# Designing a minibinder for a Pseudomonas jacalin-type lectin

The target is a jacalin-type lectin domain-containing protein from Pseudomonas.

Target sequence: MSRALQLNPSIMRINDPAFLTATINGGTGPHLRIIKVPSPLNFNSTSTPSLTWKTYPQGELLVLSAGHTKNGTTVRFEIVFFVKPLTGQYPISGDSDRNALTYYSDPVAGTLHKGVEGTLNIEYDEINETLRGTFYGRFDQGGVEGADLFPINGEFLAYGGQSSKKSK

Starting binder: EFDEKFTKEEMKSIIKSLANGDREAYEKVKANISYFVKQFGKDGDQSELIVALKAFEAKEEKKQ

Co-folded model of the target and the binder:
Amino acid sequence: MSRALQLNPSIMRINDPAFLTATINGGTGPHLRIIKVPSPLNFNSTSTPSLTWKTYPQGELLVLSAGHTKNGTTVRFEIVFFVKPLTGQYPISGDSDRNALTYYSDPVAGTLHKGVEGTLNIEYDEINETLRGTFYGRFDQGGVEGADLFPINGEFLAYGGQSSKKSK
Amino acid sequence: EFDEKFTKEEMKSIIKSLANGDREAYEKVKANISYFVKQFGKDGDQSELIVALKAFEAKEEKKQ
């Protein structure tokens, strides 16, 4: 009788919806001082996160990008892999030895925040082009002098499927 | 009606130079990061800016 009203777990396991959720500058301990950090936000991707190989003069890179749009403005959380990702743990620091960078941006405020501490745990299924992960990191104020680091913690699931190069 | 700090052509040139390791382009981007983030965020993500910044940093590491 109510079978049409219930999701079939087998179908959902095959193709779970893509998402990215995160706590931006929130859920931190009582010691975080607010200087020039983003306003707290419970980030919930409002459109399907993309997982796309993109072609740059430097090479072909895998980009995960998720946007949260509220009141006509969109903030983004992004991960750029400079080589094919491997299942495992990555530092969020973004130094040249780790081959992954994480960024949080607010184009209305004009801010770009780089991950500088913490951990990114990923599972990459190359055959099915699936990237799943969690992250627990501290992020800088980019070009804003004197600001404290702030936390961003979250999880995601994203699917690839298209060439990073658009048709010529 | 648009307040442009750089023309679109200037921005393209700055980002290309940045990706090729030009320190003056890097300093210009860092000094105007808010403007670049706003412009890229109008219709897309920040991946082009992020990749160019990383490319510059990687080239600077090789000079050391």
């Amino acid at each position: 009788m109510s079978r049409a009203l219930q999701l079939n777990p087998s179908i959902m396991r095959i193709n779970d919806p893509a998402f990215l959720t995160a706590t931006i500058n929130g859920g931190t301990g009582p010691h975080l001082r607010i200087i020039k950090v983003p306003s707290p936000l419970n980030f919930n991707s409002t459109s399907t996160p993309s997982l796309t190989w993109k072609t740059y003069p430097q090479g072909e890179l895998l980009v995960l990008s998720a946007g949260h749009t509220k009141n006509g403005t969109t903030v983004r959380f992004e991960i750029v892999f400079f080589v094919k990702p491997l299942t495992g743990q990555y530092p969020i620091s973004g130094d040249s030895d780790r081959n992954a960078l994480t960024y949080y941006s607010d184009p209305v405020a004009g801010t770009l925040h780089k991950g500088v501490e913490g951990t990114l745990n990923i599972e990459y299924d190359e055959i099915n082009e699936t990237l799943r992960g969690t992250f627990y990191g501290r992020f800088d104020q980019g070009g804003v002098e004197g600001a404290d680091l702030f936390p961003i913690n979250g999880e995601f699931l994203a699917y690839g499927g298209q060439s990073s190069k658009k048709s010529k | 009606e648009f307040d442009e700090k750089f023309t679109k052509e200037e921005m393209k040139s700055i980002i290309k130079s940045l990706a090729n390791g030009d320190r003056e382009a890097y300093e210009k981007v860092k000094a105007n990061i808010s403007y670049f983030v706003k412009q890229f965020g109008k219709d897309g993500d920040q991946s082009e800016l992020i990749v160019a910044l990383k490319a510059f940093e990687a080239k600077e590491e090789k000079k050391q």

Every structure and every effect on binding described here is computed rather than measured.

## Helices 2 and 3 and their connecting loop

Trial 1, p.Glu48Pro + p.Ile50Ala, gives a large predicted loss. Both mutations sit in the binder's helix 3. Ala50 still meets target Tyr103, but with far less hydrophobic surface. Pro48 leans on target Tyr56, which Glu48 only grazes, yet proline may distort the helix. Binder Gln46 also loses its backbone hydrogen bond to target Glu78.

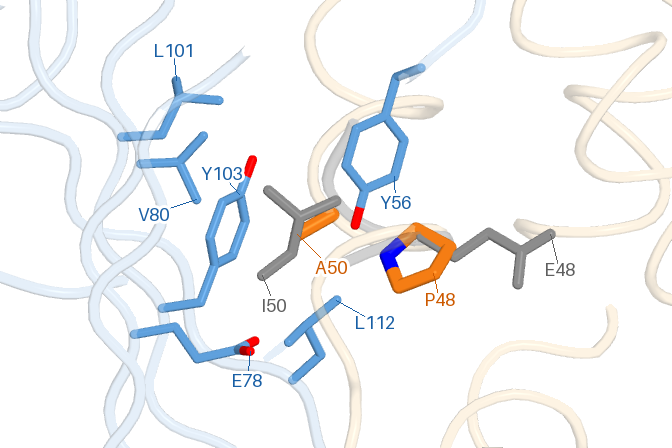
Mutations p.Glu48Pro + p.Ile50Ala near target Tyr56 and Tyr103, with old side chains gray, new ones orange and target residues blue. The close-ups each come from a single predicted structure, whose polar contacts are dashed; some don't hold up in repeat predictions, and the text doesn't count them.

Trial 2, p.Lys38Phe + p.Asp45Glu + p.Glu61Arg, also brings a large predicted loss. In the incumbent, still the starting design, Lys38 of helix 2 rests on target Gly110, loop residue Asp45 forms a salt bridge with target Lys54, and Glu61 of helix 3 hydrogen-bonds to target Ser96. The variant cannot be placed reliably, so the cause is unresolved.

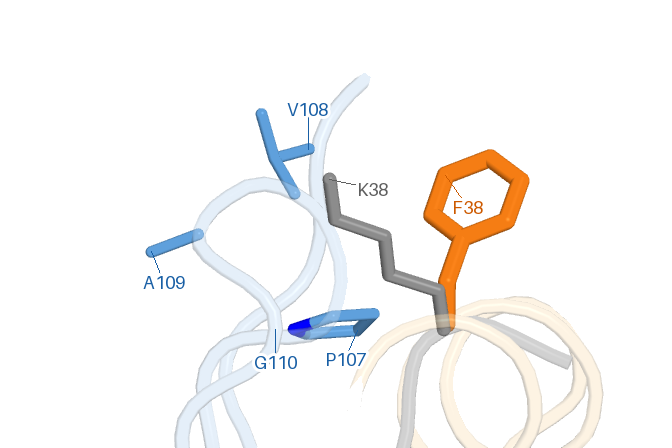
Mutation p.Lys38Phe beside target Pro107 to Gly110.

Trial 3, p.Lys38Arg + p.Glu48Trp + p.Glu61Thr, produces a large predicted loss. Binder Arg38 adds a hydrogen bond to the backbone of target Val108, and Trp48 lies against target Tyr56, while Thr61 drops the bond to target Ser96. Added contacts evidently need not improve the prediction.

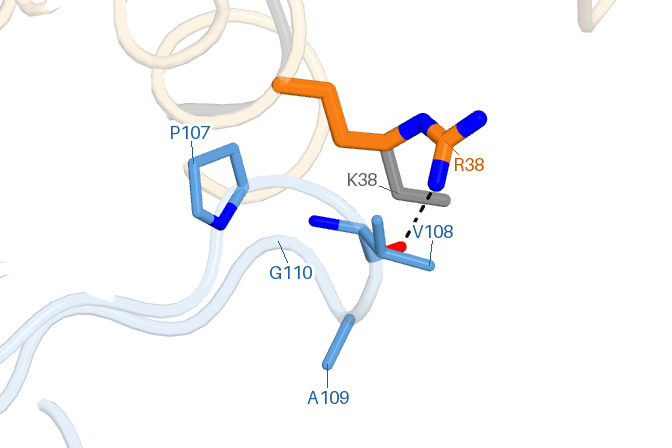
Mutation p.Lys38Arg beside target Pro107, Val108 and Gly110.

With p.Glu48Arg + p.Glu57Asp, trial 4 incurs a large predicted loss. The original glutamates only brush target Tyr56 and Lys114, respectively, and the variant has no dependable binding position. Those faint contacts do not explain the result.

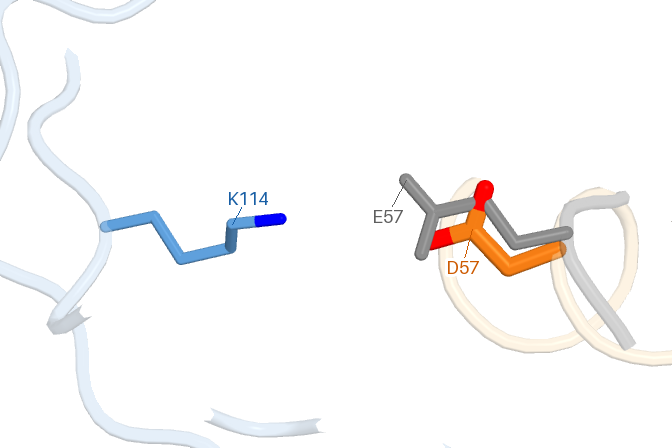
Mutation p.Glu57Asp near target Lys114, with the variant laid onto the earlier design's pose.

Trial 5, p.Lys38Asp + p.Asp45Glu + p.Ala52Asn, ends in a large predicted loss, again with uncertain placement. Binder Ala52 only skims target Gln58. Binder Asp45 lies near the like-charged target Glu78, so a longer acid might worsen repulsion, but both Glu45 variants also replace Lys38.

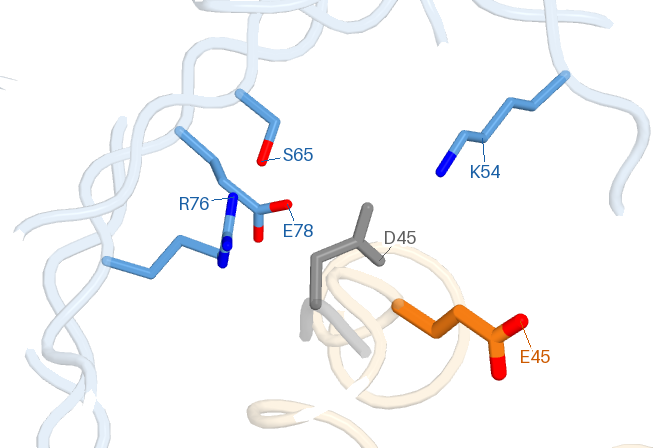
Mutation p.Asp45Glu among target Lys54, Ser65, Arg76 and Glu78.

## Helix 3 and the target's aromatic residues

Trial 6, p.Ser34Ala + p.Lys54His, yields a predicted gain and becomes the incumbent. Binder Ala34 keeps serine's contact with target Gly110, and alanine generally favors a helix. Binder His54 gives up lysine's hydrogen bond to the backbone of target Gly94, but retains target Phe82 and Leu101 and adds Ser96. A compact ring may suit this largely hydrophobic patch, though either mutation could be responsible.

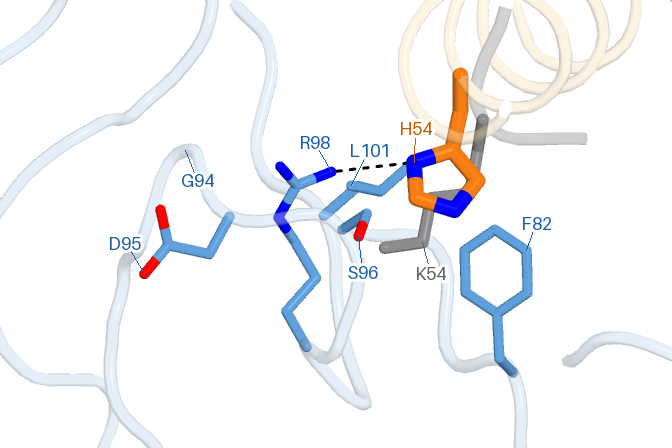
Mutation p.Lys54His near target Phe82, Ser96 and Leu101.

For p.Ser47Thr + p.Glu61Lys, trial 7 returns a predicted loss. Binder Thr47, early in helix 3, hydrogen-bonds to target Glu78 in place of serine's partners, target Lys54 and Tyr56. Binder Lys61 trades target Ser96 for a salt bridge with Asp95. Meanwhile, the backbone bond from binder Gln46 to target Glu78 disappears, which may offset the new interactions.

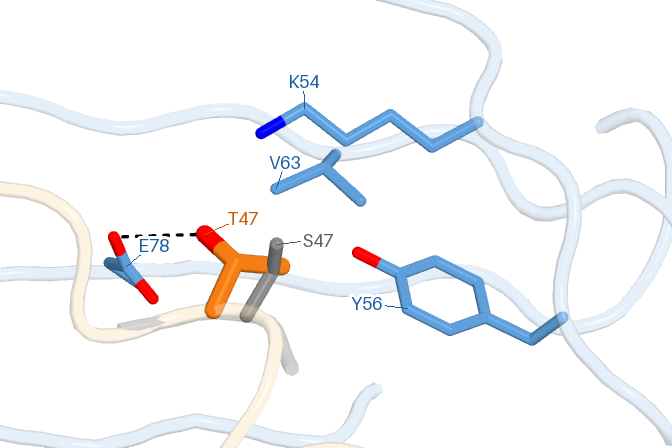
Mutation p.Ser47Thr among target Lys54, Tyr56, Val63 and Glu78.

Trial 8, p.Ile33Lys + p.Ser47Thr + p.Ala55Phe, delivers a predicted gain, and all three mutations pass into the incumbent. Where binder Ala55 hardly reaches target Gln58, Phe55 spreads across Tyr56, Gln58 and Leu61, plausibly burying more hydrophobic surface. Binder Thr47 now bonds to target Glu78 through both backbone and side chain, and Lys33 keeps isoleucine's contact with target Leu112. Thr47 has appeared in both a loss and a gain, so its own contribution is unknown.

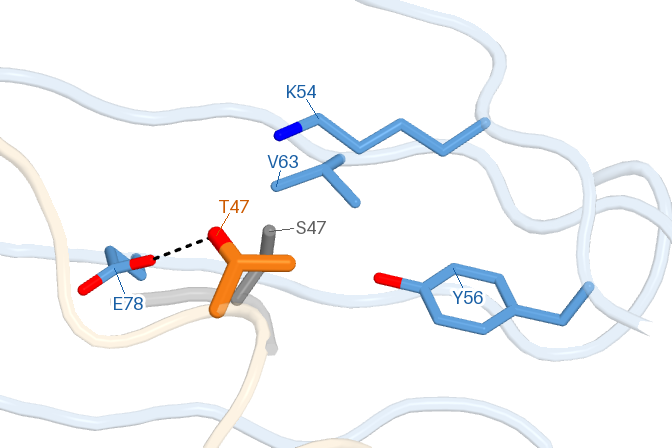
Mutation p.Ser47Thr with target Tyr56, Val63 and Glu78.

## The rim of the interface

Trial 9, p.Ala19Gly + p.Gly41Ala, leaves predicted binding about the same, and the incumbent stays. Position 19, in binder helix 1, only grazes target Gln58 either way. Binder Ala41 settles against target Pro107 more fully than glycine does, but Phe55 loses target Leu61. These small shifts may cancel.

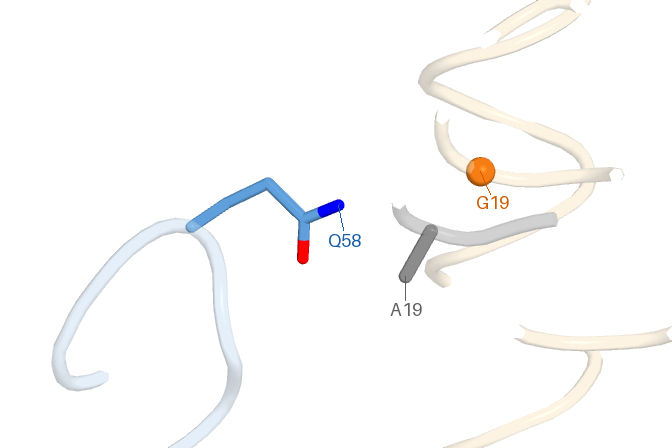
Mutation p.Ala19Gly near target Gln58.

Trial 10, p.Lys38Arg + p.Ala58Lys + p.Glu61Lys, is essentially neutral in prediction and is not kept. Binder Lys58, replacing an alanine with no stable contact, forms a salt bridge with target Asp97, and Lys61 forms one with Asp95. However, binder Arg38 only brushes target Pro107 and Val108, and Phe55 leaves target Tyr56 and Leu61. Salt bridges often contribute little when exposed to water, and lost packing may offset them here.

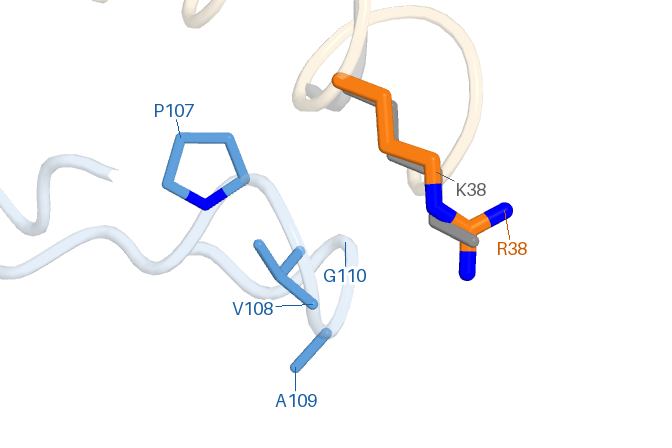
Mutation p.Lys38Arg near target Pro107 and Val108.

Trial 11, p.Ala19Gly + p.Glu61Lys, results in a large predicted loss, although each mutation has appeared in a neutral variant. Binder Gly19 remains marginal, and Lys61 again swaps target Ser96 for Asp95. Elsewhere, binder Gly44 loses its backbone hydrogen bond to target Arg76, and Lys33 leaves target Leu112. These distant changes may matter, but the contacts do not fully explain the size of the loss.

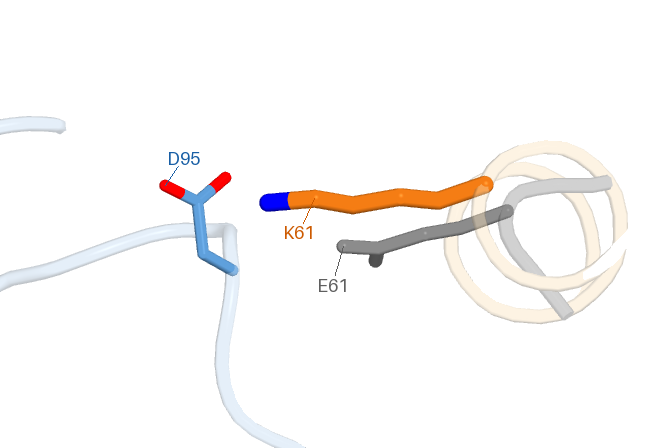
Mutation p.Glu61Lys near target Asp95, with the old binder laid onto the new pose.

With p.Glu57Asp + p.Glu61Gln, trial 12 shows no appreciable predicted change, so the incumbent stands. The shorter Asp57 gives up the salt bridge that binder Glu57 now makes with target Lys114, and Gln61 loses the bond to target Ser96. Both interactions therefore appear dispensable. Tolerance of Asp57 also casts suspicion on Arg48 in trial 4, though the background differs.

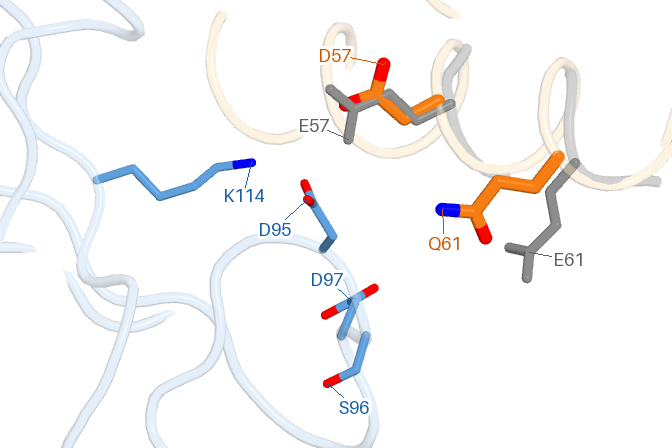
Mutations p.Glu57Asp + p.Glu61Gln near target Asp95, Ser96 and Lys114.

## The connecting loop and its neighbors

Trial 13, p.Asp45Leu + p.His54Lys, gives a predicted loss. Binder Leu45 removes the like-charge pairing with target Glu78 but holds no stable contact, and the backbone bonds from binder Gly44 and Gln46 vanish. Binder Lys54 keeps target Phe82 but leaves Leu101, reaching Ser96 and Asp97. This fits a preference for histidine, although the disturbed loop could equally account for it.

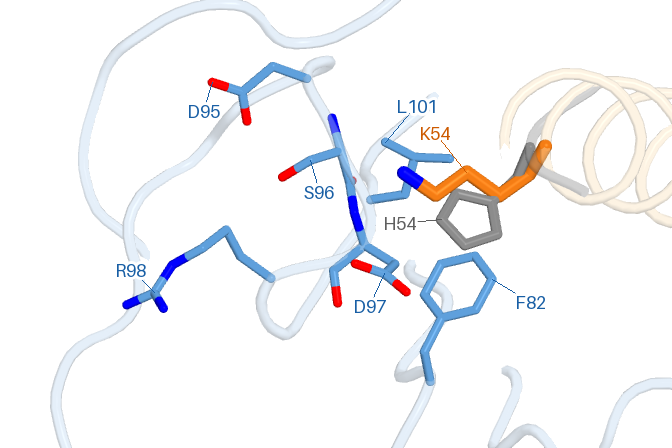
Mutation p.His54Lys among target Phe82, Ser96, Asp97 and Leu101.

Trial 14, p.Val37Ile + p.Gln46Asn + p.Phe55Tyr, leads to a predicted loss. Binder Ile37 adds target Leu112 to valine's contacts with Gly110 and Thr111. The shorter Asn46 bonds to target Ser105 but abandons Leu112 and the backbone bond to Glu78. The more polar Tyr55 exchanges target Tyr56 and Leu61 for Phe82. Either of these departures could be costly.

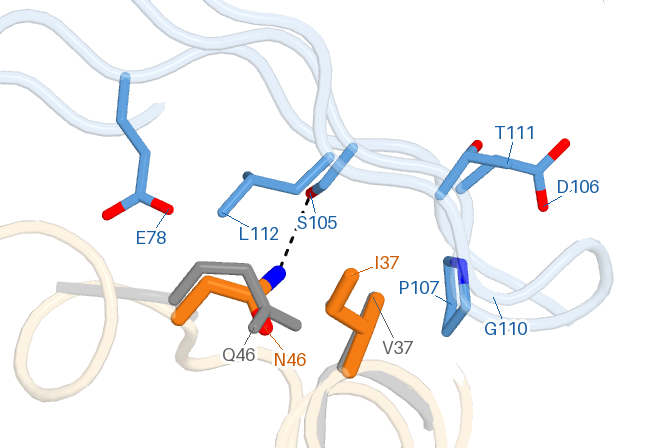
Mutations p.Val37Ile + p.Gln46Asn near target Glu78, Ser105 and Leu112.

In trial 15, p.Gly44Tyr + p.Glu61Gln causes a large predicted loss. Neither new residue holds a stable target contact. Because Gln61 is tolerated in trial 12, Tyr44 is the likelier cause. Glycine allows backbone angles that tyrosine disfavors, and here the binder loses backbone bonds from position 44 to target Arg76 and from Gln46 and Thr47 to target Glu78.

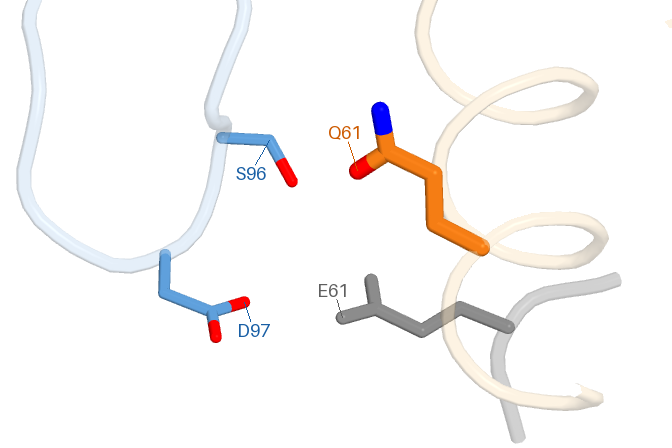
Mutation p.Glu61Gln near target Ser96 and Asp97.

Trial 16, p.Ala34Leu + p.Ile50Leu, comes out as a large predicted loss. Binder Leu34 still meets target Gly110, but its bulk may push helix 2 aside, since binder Lys33 leaves target Leu112 and Val37 leaves Thr111. Binder Leu50 keeps target Tyr103 and Leu112 but loses isoleucine's contact with Glu78. The backbone bond from binder Gly44 to target Arg76 also goes.

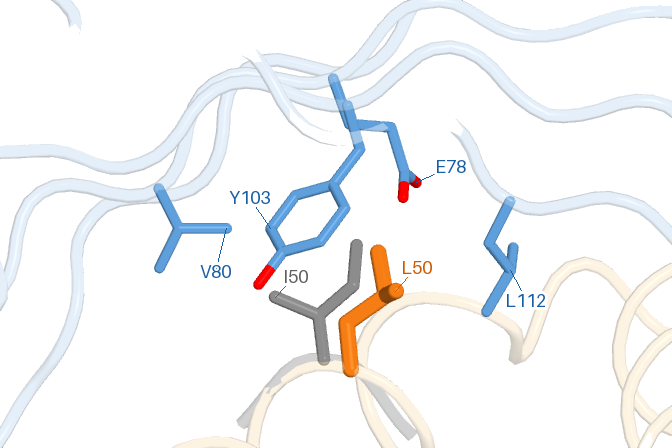
Mutation p.Ile50Leu among target Glu78, Tyr103 and Leu112.

## The interface as a whole

The best design is the incumbent from trial 8, carrying p.Ile33Lys + p.Ser34Ala + p.Ser47Thr + p.Lys54His + p.Ala55Phe. It shows a predicted gain over the start, with a confidently modelled interface.

Final binder: EFDEKFTKEEMKSIIKSLANGDREAYEKVKANKAYFVKQFGKDGDQTELIVALHFFEAKEEKKQ

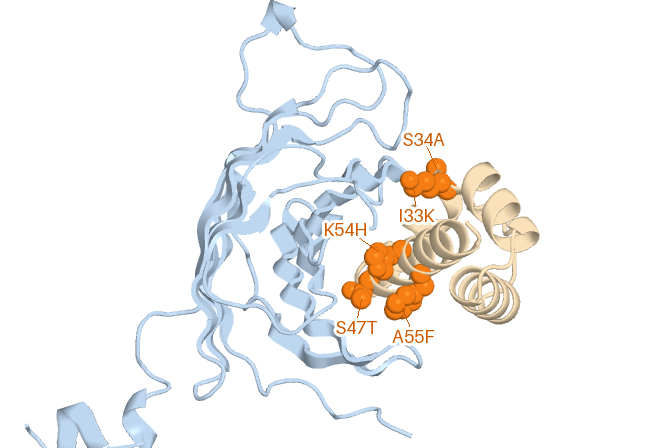
The whole final complex, with the target pale blue, the binder pale orange and side chains that differ from the start as orange spheres.

The predictions favor a binder whose loop hydrogen-bonds to the target's strands, with close packing on either side. Since mutations always come in groups, each positional preference is an inference.

In and beside the loop, keep Gly44 for its backbone bond to target Arg76, Asp45 alongside it, and Gln46 and Thr47 for bonds to target Glu78. In helix 3, the favored side chains are mostly hydrophobic or aromatic: Leu49 and Ile50 on target Leu112, Ile50 also on Tyr103, Val51 and Phe55 on Tyr56 and Leu61, and His54 on Phe82 and Leu101. In helix 2, small Ala34 and Val37 fit against target Gly110, while Lys33 reaches Leu112.

The predictions argue against bulk at binder positions 34 and 44, replacing Asp45, shortening Gln46 and reshaping Ile50. Proline, tryptophan and arginine at binder position 48 all accompany large predicted losses. Extra salt bridges to target Asp95 and Asp97 bring no predicted gain in these variants, so the loop's hydrogen bonds and the surrounding packing take priority.